The target is adaptor related protein complex 5 subunit sigma 1, from Gnathostomata.

Target sequence: AMVHSFLIHTLCPVGALSCTESRVLYSRVFGADLTQTGPAGDREQESEARRLLQKEQLAVVARRQVRSVCALQREAAGRPGLHETGAVLGEEEAALQEADSGVLRLAEGDPFPREHTVVWLGVQALGFVLVCEAHENLLLAEGTLRSLARHCLEHLRLLGTGSEVLLKADRIEVLLHRLLPHGQLLFLNHRFKHSLDKELGACLAR

Starting nanobody, numbered sequentially along the chain: QVQLVESGGGLVQAGGSLRLSCAASGSTISNKAMGWYRQAPGKQRELVAAILSGGYIEYADSVKGRFTLSRDNAKNTVYLQMNSLKPEDTAVYYCNVYDDRAYWGQGTQVTVSS

A model of the two together, with the target as the first chain:
């Protein structure tokens, strides 16, 4: 597997005490950490410690992505633009076209033991992130991230208050299973995309 | 439907230069991830250089400092300037754009003689 994790998090929450705050609304870590230490009775405690560590690592990633978006917005502050209007009124495709995007390099040990590369999108109040191994194909990674975000926004209608992300976690899992099976980046061809759209259409009809 | 047309390949001596072009039609590329892959005989296709939708550019380690990727939005074209070419750079070079799915050009042959 080449992708470590996918996450959706808040950007500059409305009314927040700090614009650099971020909350992870959805995350999925791919693969298993098979390194276990200690006696068999300690596996439950080690599993809990691993989950907590992963949560903290992803929170670091989210905060760094927020800082990256804020830096881009500061550079654009003198332009008439999106930040002055506030909200996109239900046009998910337009929001994605106007999304900020970028790459973050995560050095070994900070926050993960090995170096990683993060590809990210900032779509209004939501951040979408793939955490990839350092030498992953970034062209494919960004394309996959945009496809994930498009399906989340257009087909699951997640743009808005952010609470829809929490409510629709199971549907996001379906998207991930199809677009990032076992954390593997796939080139989407016409037939695969057609099959995916049909499958998701059936899912949304329930 | 996006179509990609590569040009600029050919035979060149080691140490020489080539400039590959990839002209796109059927969609505007200015906000799309695009790049170049290459495939040598008997090897898997590998990413050479990519420009992401936000303008971030990444190069394979083997070409850093020698190859330069650029995009001309007015011409809807991506360029790969290849300098200091080595025999190991011999491959078919493919242009790629990702616009909800992957689109590929037909490829252009680059041969570097020693």
């Amino acid at each position: 597997a080449m992708v470590h994790s996918f996450l959706i998090h808040t950007l500059c929450p409305v009314g927040a005490l700090s614009c650099t705050e971020s909350r992870v609304l959805y995350s999925r870590v791919f693969g298993a950490d098979l390194t276990q230490t200690g006696p068999a009775g300690d596996r439950e405690q080690e599993s809990e410690a691993r989950r907590l560590l992963q949560k903290e690592q992803l929170a670091v990633v989210a905060r760094r992505q927020v800082r990256s978006v804020c830096a881009l917005q500061r550079e654009a502050a003198g332009r008439p633009g999106l930040h002055e209007t506030g909200a996109v009124l239900g046009e998910e495709e337009a929001a994605l076209q106007e999304a900020d995007s970028g790459v973050l390099r995560l050095a070994e040990g900070d926050p993960f033991p090995r170096e990683h590369t993060v590809v990210w999108l900032g779509v209004q109040a939501l951040g979408f992130v793939l955490v990839c191994e350092a030498h992953e194909n970034l062209l494919l990674a960004e394309g996959t991230l945009r496809s994930l975000a498009r399906h989340c926004l257009e087909h699951l209608r997640l743009l808005g208050t952010g609470s829809e992300v929490l409510l629709k976690a199971d549907r996001i899992e379906v998207l991930l299973h199809r677009l990032l099976p076992h954390g593997q980046l796939l080139f989407l061809n016409h037939r695969f995309k057609h099959s995916l759209d049909k499958e998701l259409g059936a899912c949304l009809a329930r | 439907q996006v179509q990609l047309v590569e040009s600029g390949g050919g035979l060149v001596q080691a140490g020489g230069s080539l400039r590959l072009s990839c002209a796109a039609s059927g969609s505007t590329i200015s906000n799309k991830a695009m790049g170049w892959y290459r495939q040598a005989p008997g090897k898997q296709r590998e990413l050479v250089a990519a420009i992401l939708s936000g303008g971030y550019i990444e190069y394979a380690d083997s070409v850093k400092g020698r190859f330069t990727l650029s995009r001309d939005n007015a011409k809807n074209t991506v360029y790969l300037q290849m300098n200091s070419l080595k025999p190991e750079d011999t491959a078919v070079y493919y242009c790629n754009v990702y616009d909800d799915r992957a689109y590929w050009g037909q490829g252009t042959q680059v041969t570097v003689s020693s």

All structures and effects described here come from computation, not experiment.

The first step is p.Ala33Ile + p.Ser53Phe + p.Tyr98Arg. The binder's Ala33 rests on target Leu139, its Ser53 hydrogen-bonds to target Ser101, Glu142 and Arg146, and its Tyr98 lies against target Leu140, Gly143 and Leu188. Owing to these replacements, the complex is predicted to weaken greatly. No reliable binding arrangement emerges, and no single replacement can be blamed.

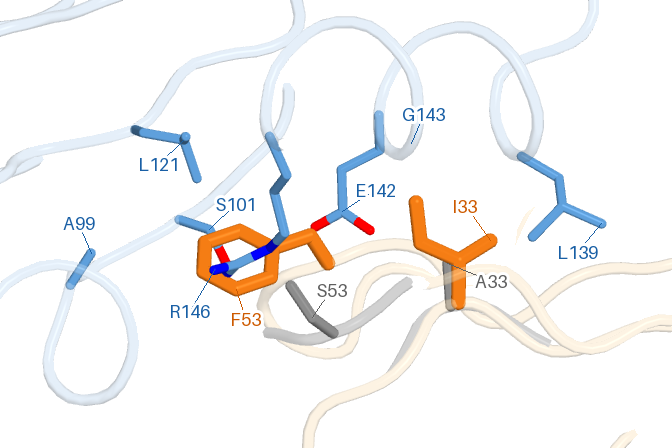
p.Ser53Phe and p.Ala33Ile overlaid on the earlier pose near target Ser101, Leu139, Glu142 and Arg146, with old side chains gray, new ones orange and target residues blue. Throughout, dashed lines are the polar contacts of just the one model drawn; some don't hold up in repeat predictions, and the text doesn't count them.

The replacement p.Tyr56Thr removes a CDR2 ring that touches target Val103 and hydrogen-bonds to Arg105. It yields a binder expected to grip less firmly than the best design so far. Its placement is uncertain; threonine is probably too short to reach both partners.

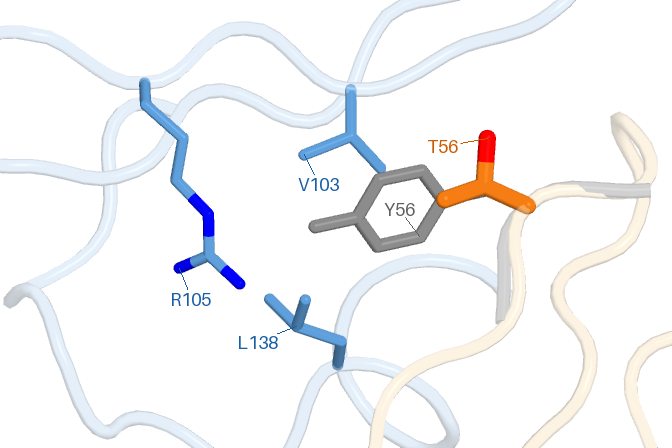
p.Tyr56Thr overlaid on the earlier pose, with target Val103, Arg105 and Leu138.

In CDR1, p.Gly35Val adds a side chain where glycine only grazes target Leu139. Predicted binding deteriorates sharply. The variant has no dependable pose, perhaps because Leu139 needs the space that glycine leaves.

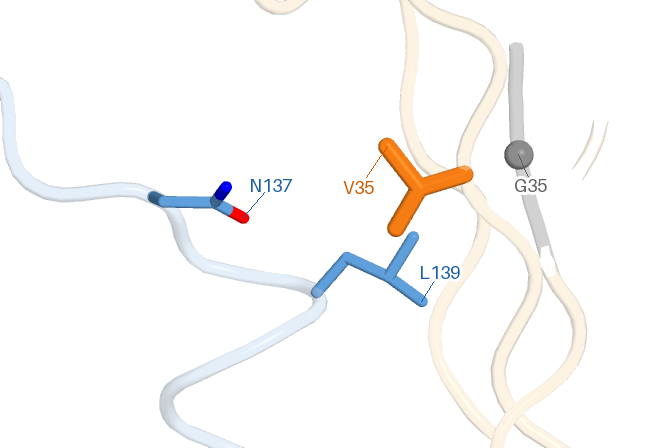
p.Gly35Val overlaid on the earlier pose, with target Asn137 and Leu139.

Next, p.Tyr98Leu changes only the CDR3 tyrosine lying on target Leu140, Gly143 and Leu188. The variant's affinity probably sinks below that of the best design so far. The model cannot place it with confidence. Leucine is hydrophobic too, but may cover the helix surface at Gly143 less well than a flat ring.

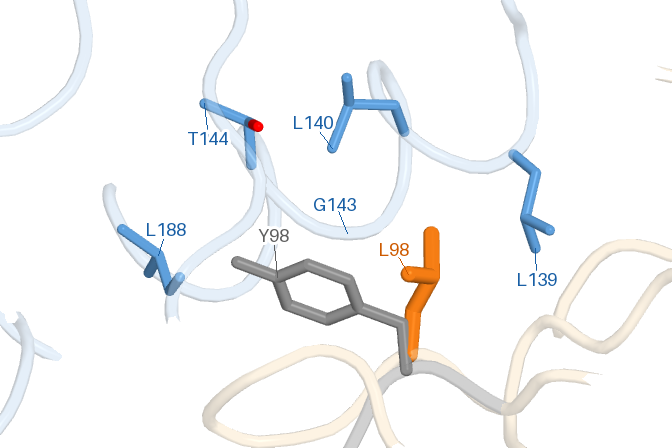
p.Tyr98Leu overlaid on the earlier pose, with target Leu140, Gly143 and Leu188.

With p.Leu52Phe, a ring replaces the CDR2 leucine that sits against target Leu138 and Glu142. Owing to this replacement, the modelled complex weakens greatly. No trustworthy pose is found, suggesting that the site is too tight for phenylalanine.

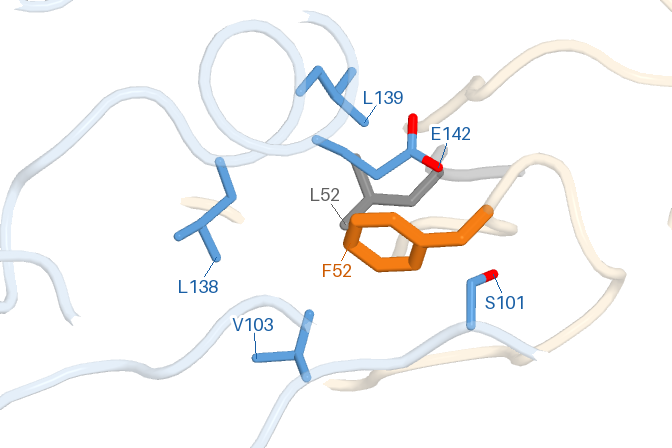
p.Leu52Phe beside target Leu138, Leu139 and Glu142.

The replacement p.Arg101Glu reverses a CDR3 charge. The arginine touches target Leu188, His190 and Lys193, and hydrogen-bonds to His190. The resulting binder is predicted to grip more firmly than the best design so far, and the replacement is carried forward. Glutamate contacts target Asn189, His190 and Lys193, bonding to both the side chain and backbone of His190. Removing a positive charge beside Lys193 plausibly relieves repulsion.

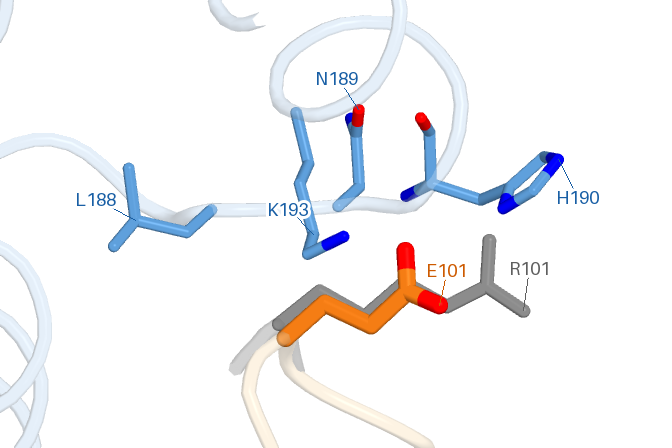
p.Arg101Glu beside target Leu188, Asn189, His190 and Lys193.

One position along, p.Ala102Ile alters a residue whose backbone hydrogen-bonds to that of target Leu188. Computed binding deteriorates, so alanine stays. Isoleucine reaches target Phe187 and binder Leu52 gains contact with target Leu139, but the backbone bond disappears, as does the salt bridge from binder Glu58 to target Arg105. These losses seem to outweigh the added packing.

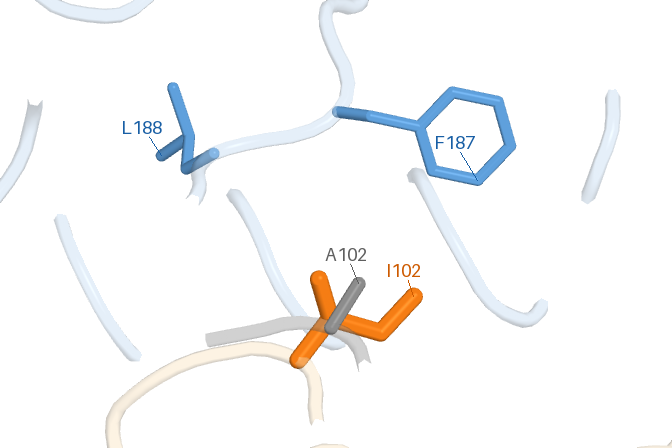
p.Ala102Ile beside target Phe187 and Leu188.

In CDR1, p.Ala33Lys lengthens the small residue resting on target Leu139. The variant's affinity probably sinks far below that of the best design so far. It has no reliable pose; a long, charged side chain likely fits poorly against this leucine.

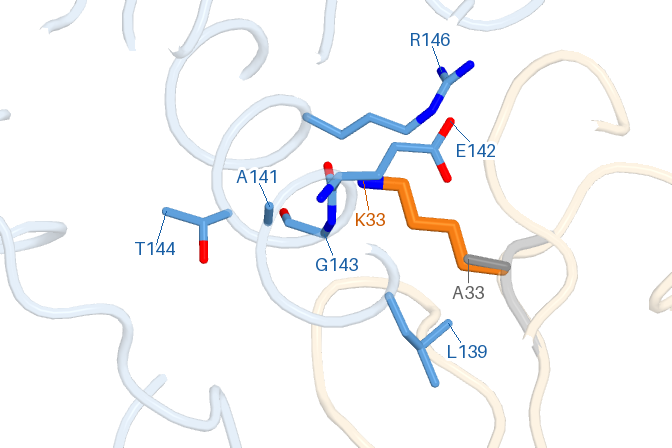
p.Ala33Lys overlaid on the earlier pose, with target Leu139, Glu142 and Arg146.

The following step, p.Gly35Asp, returns to the glycine that skims target Leu139. Owing to this replacement, the complex is expected to weaken greatly. Again the pose is unresolved. Since valine and aspartate both fare badly, lack of room is a likelier cause than charge alone.

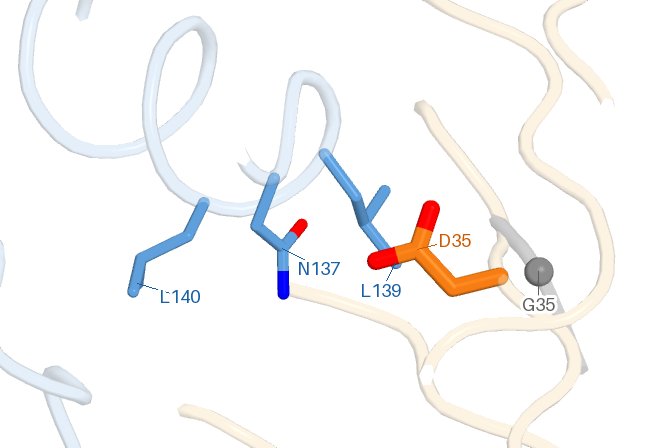
p.Gly35Asp overlaid on the earlier pose, with target Asn137, Leu139 and Leu140.

In CDR2, p.Ser53Asn enlarges the serine that hydrogen-bonds to target Ser101, Glu142 and Arg146. It yields a binder predicted to grip far less firmly than the best design so far. No convincing pose results. Asparagine can also form hydrogen bonds, so its extra bulk is the probable difficulty.

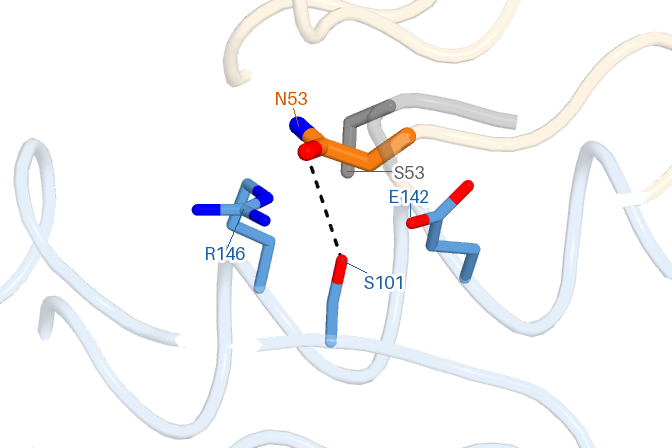
p.Ser53Asn beside target Ser101, Glu142 and Arg146.

The replacement p.Asn96Gln extends a CDR3 amide that lies against target Leu139. Predicted binding improves, and this becomes the best design so far. Glutamine only brushes target Leu139 and Phe187. Binder Leu52 gains contact with Leu139, while binder Glu101 loses its bond to the backbone of target His190. These small shifts do not clearly explain the gain.

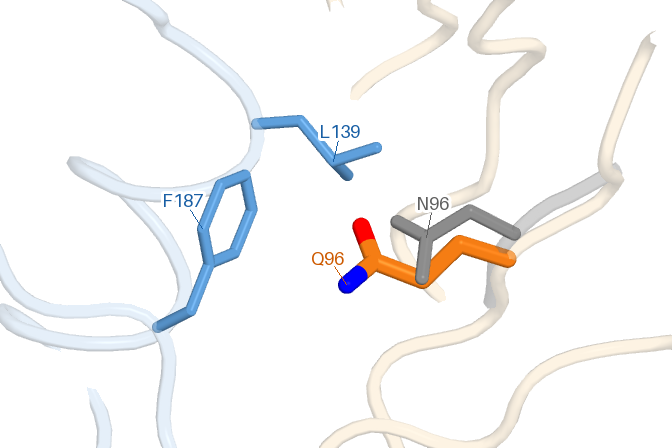
p.Asn96Gln beside target Leu139 and Phe187.

Next, p.Glu58Tyr replaces the CDR2 glutamate that forms a salt bridge with target Arg105 and touches Leu138. The variant's affinity probably falls below that of the best design so far. Tyrosine keeps the Leu138 contact, and binder Glu101 regains its bond to the target His190 backbone. The salt bridge is gone, however, which likely accounts for the decline.

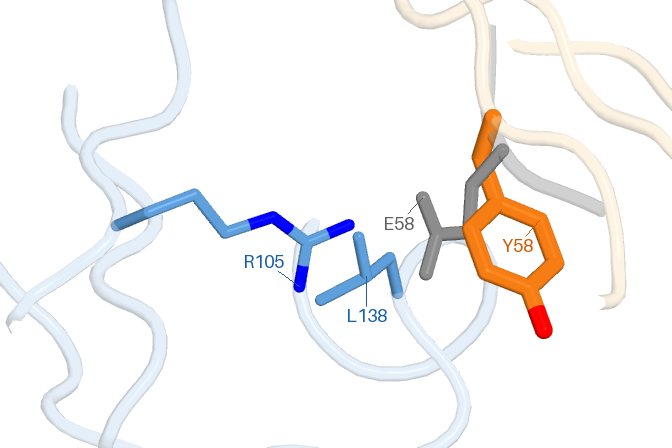
p.Glu58Tyr beside target Arg105 and Leu138.

The step p.Ala33Asp + p.Ala50Leu + p.Tyr98Lys spans all three CDRs. At this point Ala33 grazes target Leu139 and Glu142, Ala50 rests on Leu139, and Tyr98 covers target Gly143. Owing to these replacements, the computed complex weakens greatly. There is no dependable pose. Crowding around Leu139 and loss of the ring could both contribute, but their effects cannot be separated.

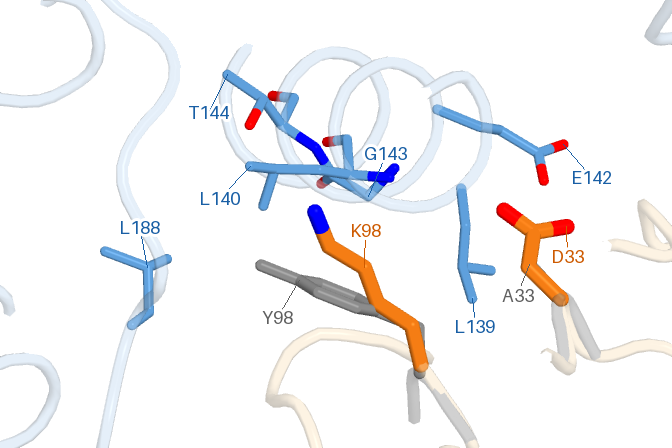
p.Tyr98Lys and p.Ala33Asp overlaid on the earlier pose, with target Leu139, Glu142 and Gly143.

With p.Ser53Gly, the binder gives up the hydroxyl of the serine bonded to target Ser101, Glu142 and Arg146. It is expected to grip about as firmly as the best design so far, which is retained. Of those bonds, only the one from the binder's backbone to Glu142 survives. Binder Ala33 settles onto target Leu139 as binder Leu47 and Leu52 leave it, and binder Glu101 adds contacts with target Asn189 and the His190 backbone. Smallness apparently matters more at position 53 than side-chain hydrogen bonds.

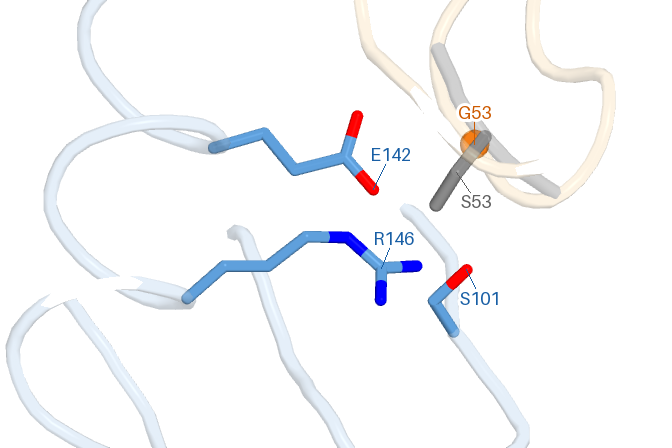
p.Ser53Gly beside target Ser101, Glu142 and Arg146.

The combination p.Gly54Ile + p.Tyr56Ser + p.Tyr98Met alters a glycine whose backbone bonds to target Ser101 and the tyrosines lying on target Val103 and Gly143. Modelled binding deteriorates sharply, and the binder cannot be placed reliably. Losing both rings is a plausible cause, in line with the earlier single replacements, though isoleucine may add to the cost.

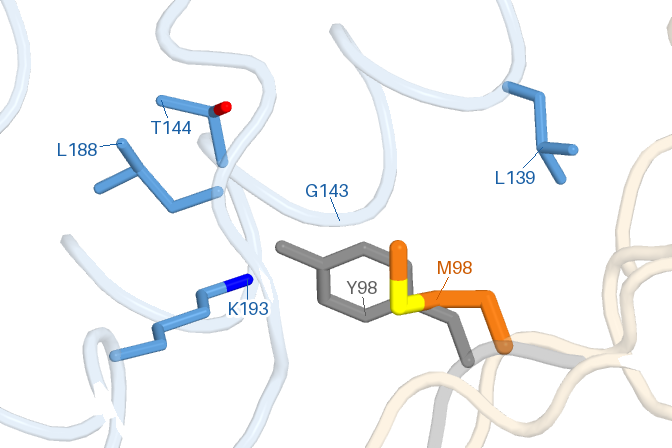
p.Tyr98Met overlaid on the earlier pose, with target Leu139, Gly143, Thr144 and Leu188.

The replacement p.Gly54Asn changes only the CDR2 glycine whose backbone bonds to target Ser101. The variant's affinity probably sinks below that of the best design so far. Asparagine touches Ser101 and hydrogen-bonds to its backbone, so the contacts do not explain the drop. The loop may favor a shape that glycine adopts more easily.

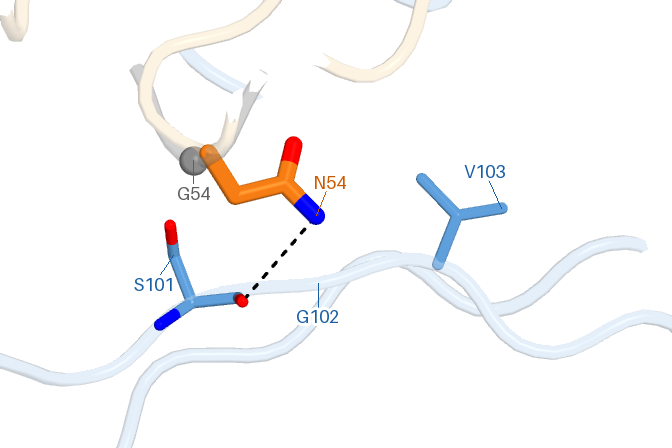
p.Gly54Asn beside target Ser101, Gly102 and Val103.

The next step is p.Ser53Gly + p.Glu101Val + p.Ala102Ile. Ser53 bonds to target Ser101, Glu142 and Arg146, Glu101 bonds to target His190 and touches Lys193, and Ala102 now only brushes target Leu188. Owing to these replacements, the complex is predicted to strengthen, and all three are kept.

Gly53 retains the backbone bond to target Glu142, and Val101 lies against target Leu188, Asn189, His190 and Lys193. Ile102 reaches target Phe187, this time with a backbone bond to Leu188. Binder Asn31 gains a backbone bond to target Arg146. Binder Ala33 closes onto target Leu139 as framework Tyr37 and Leu47 withdraw from it, and Leu47 also leaves target Asn137. Alone, in earlier designs, Gly53 is neutral and Ile102 unfavorable, while Val101 is never tried singly, so the credit belongs to the combination.

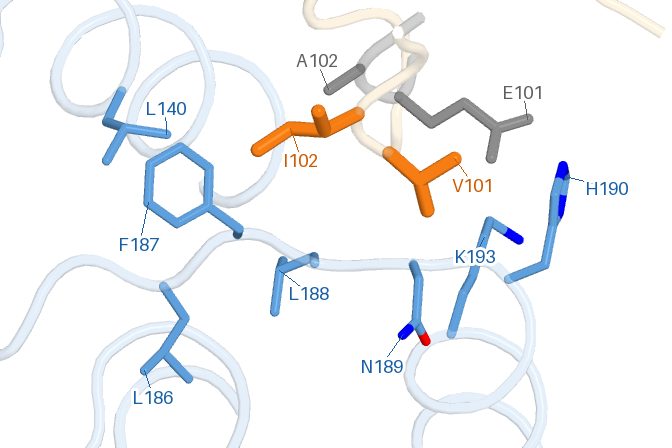
p.Glu101Val and p.Ala102Ile beside target Phe187, Leu188, Asn189, His190 and Lys193.

The best design overall carries p.Ser53Gly + p.Asn96Gln + p.Arg101Val + p.Ala102Ile relative to the start. It has a confidently modelled interface and is predicted to bind far better than the starting nanobody.

Final sequence: QVQLVESGGGLVQAGGSLRLSCAASGSTISNKAMGWYRQAPGKQRELVAAILGGGYIEYADSVKGRFTLSRDNAKNTVYLQMNSLKPEDTAVYYCQVYDDVIYWGQGTQVTVSS

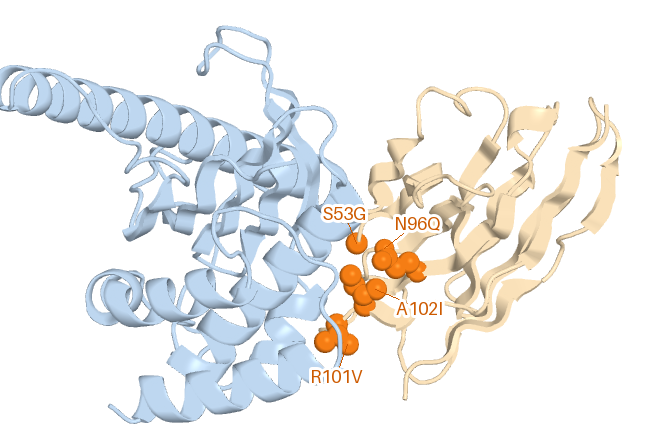
The whole final complex, with the target pale blue, the binder pale orange and side chains that differ from the start as orange spheres.

Around target Leu139, the predictions favor a binder that leaves room: alanine at 33, glycine at 35 and glutamine over asparagine at 96. In CDR2 they favor leucine at 52, serine or glycine at 53 with its backbone bonded to target Glu142, and glycine at 54. Binder Tyr56 and Glu58 appear to secure target Val103 and Arg105, while binder Tyr98 supplies a ring over target Gly143.

At the target loop from Phe187 to Asn189 and the adjoining His190, the predictions favor glutamate over arginine at binder position 101, or valine there together with Gly53 and Ile102. Binder Asp100 pairs with target Arg150 and Lys193, and binder Tyr37, Tyr103 and Trp104 contact target Asn137, His190 and Phe187 respectively, though none of these positions is varied. The predictions argue against added bulk at 33, 35 and 52 to 54, against losing the rings at 56 and 98 or the acid at 58, and against a positive charge facing target Lys193.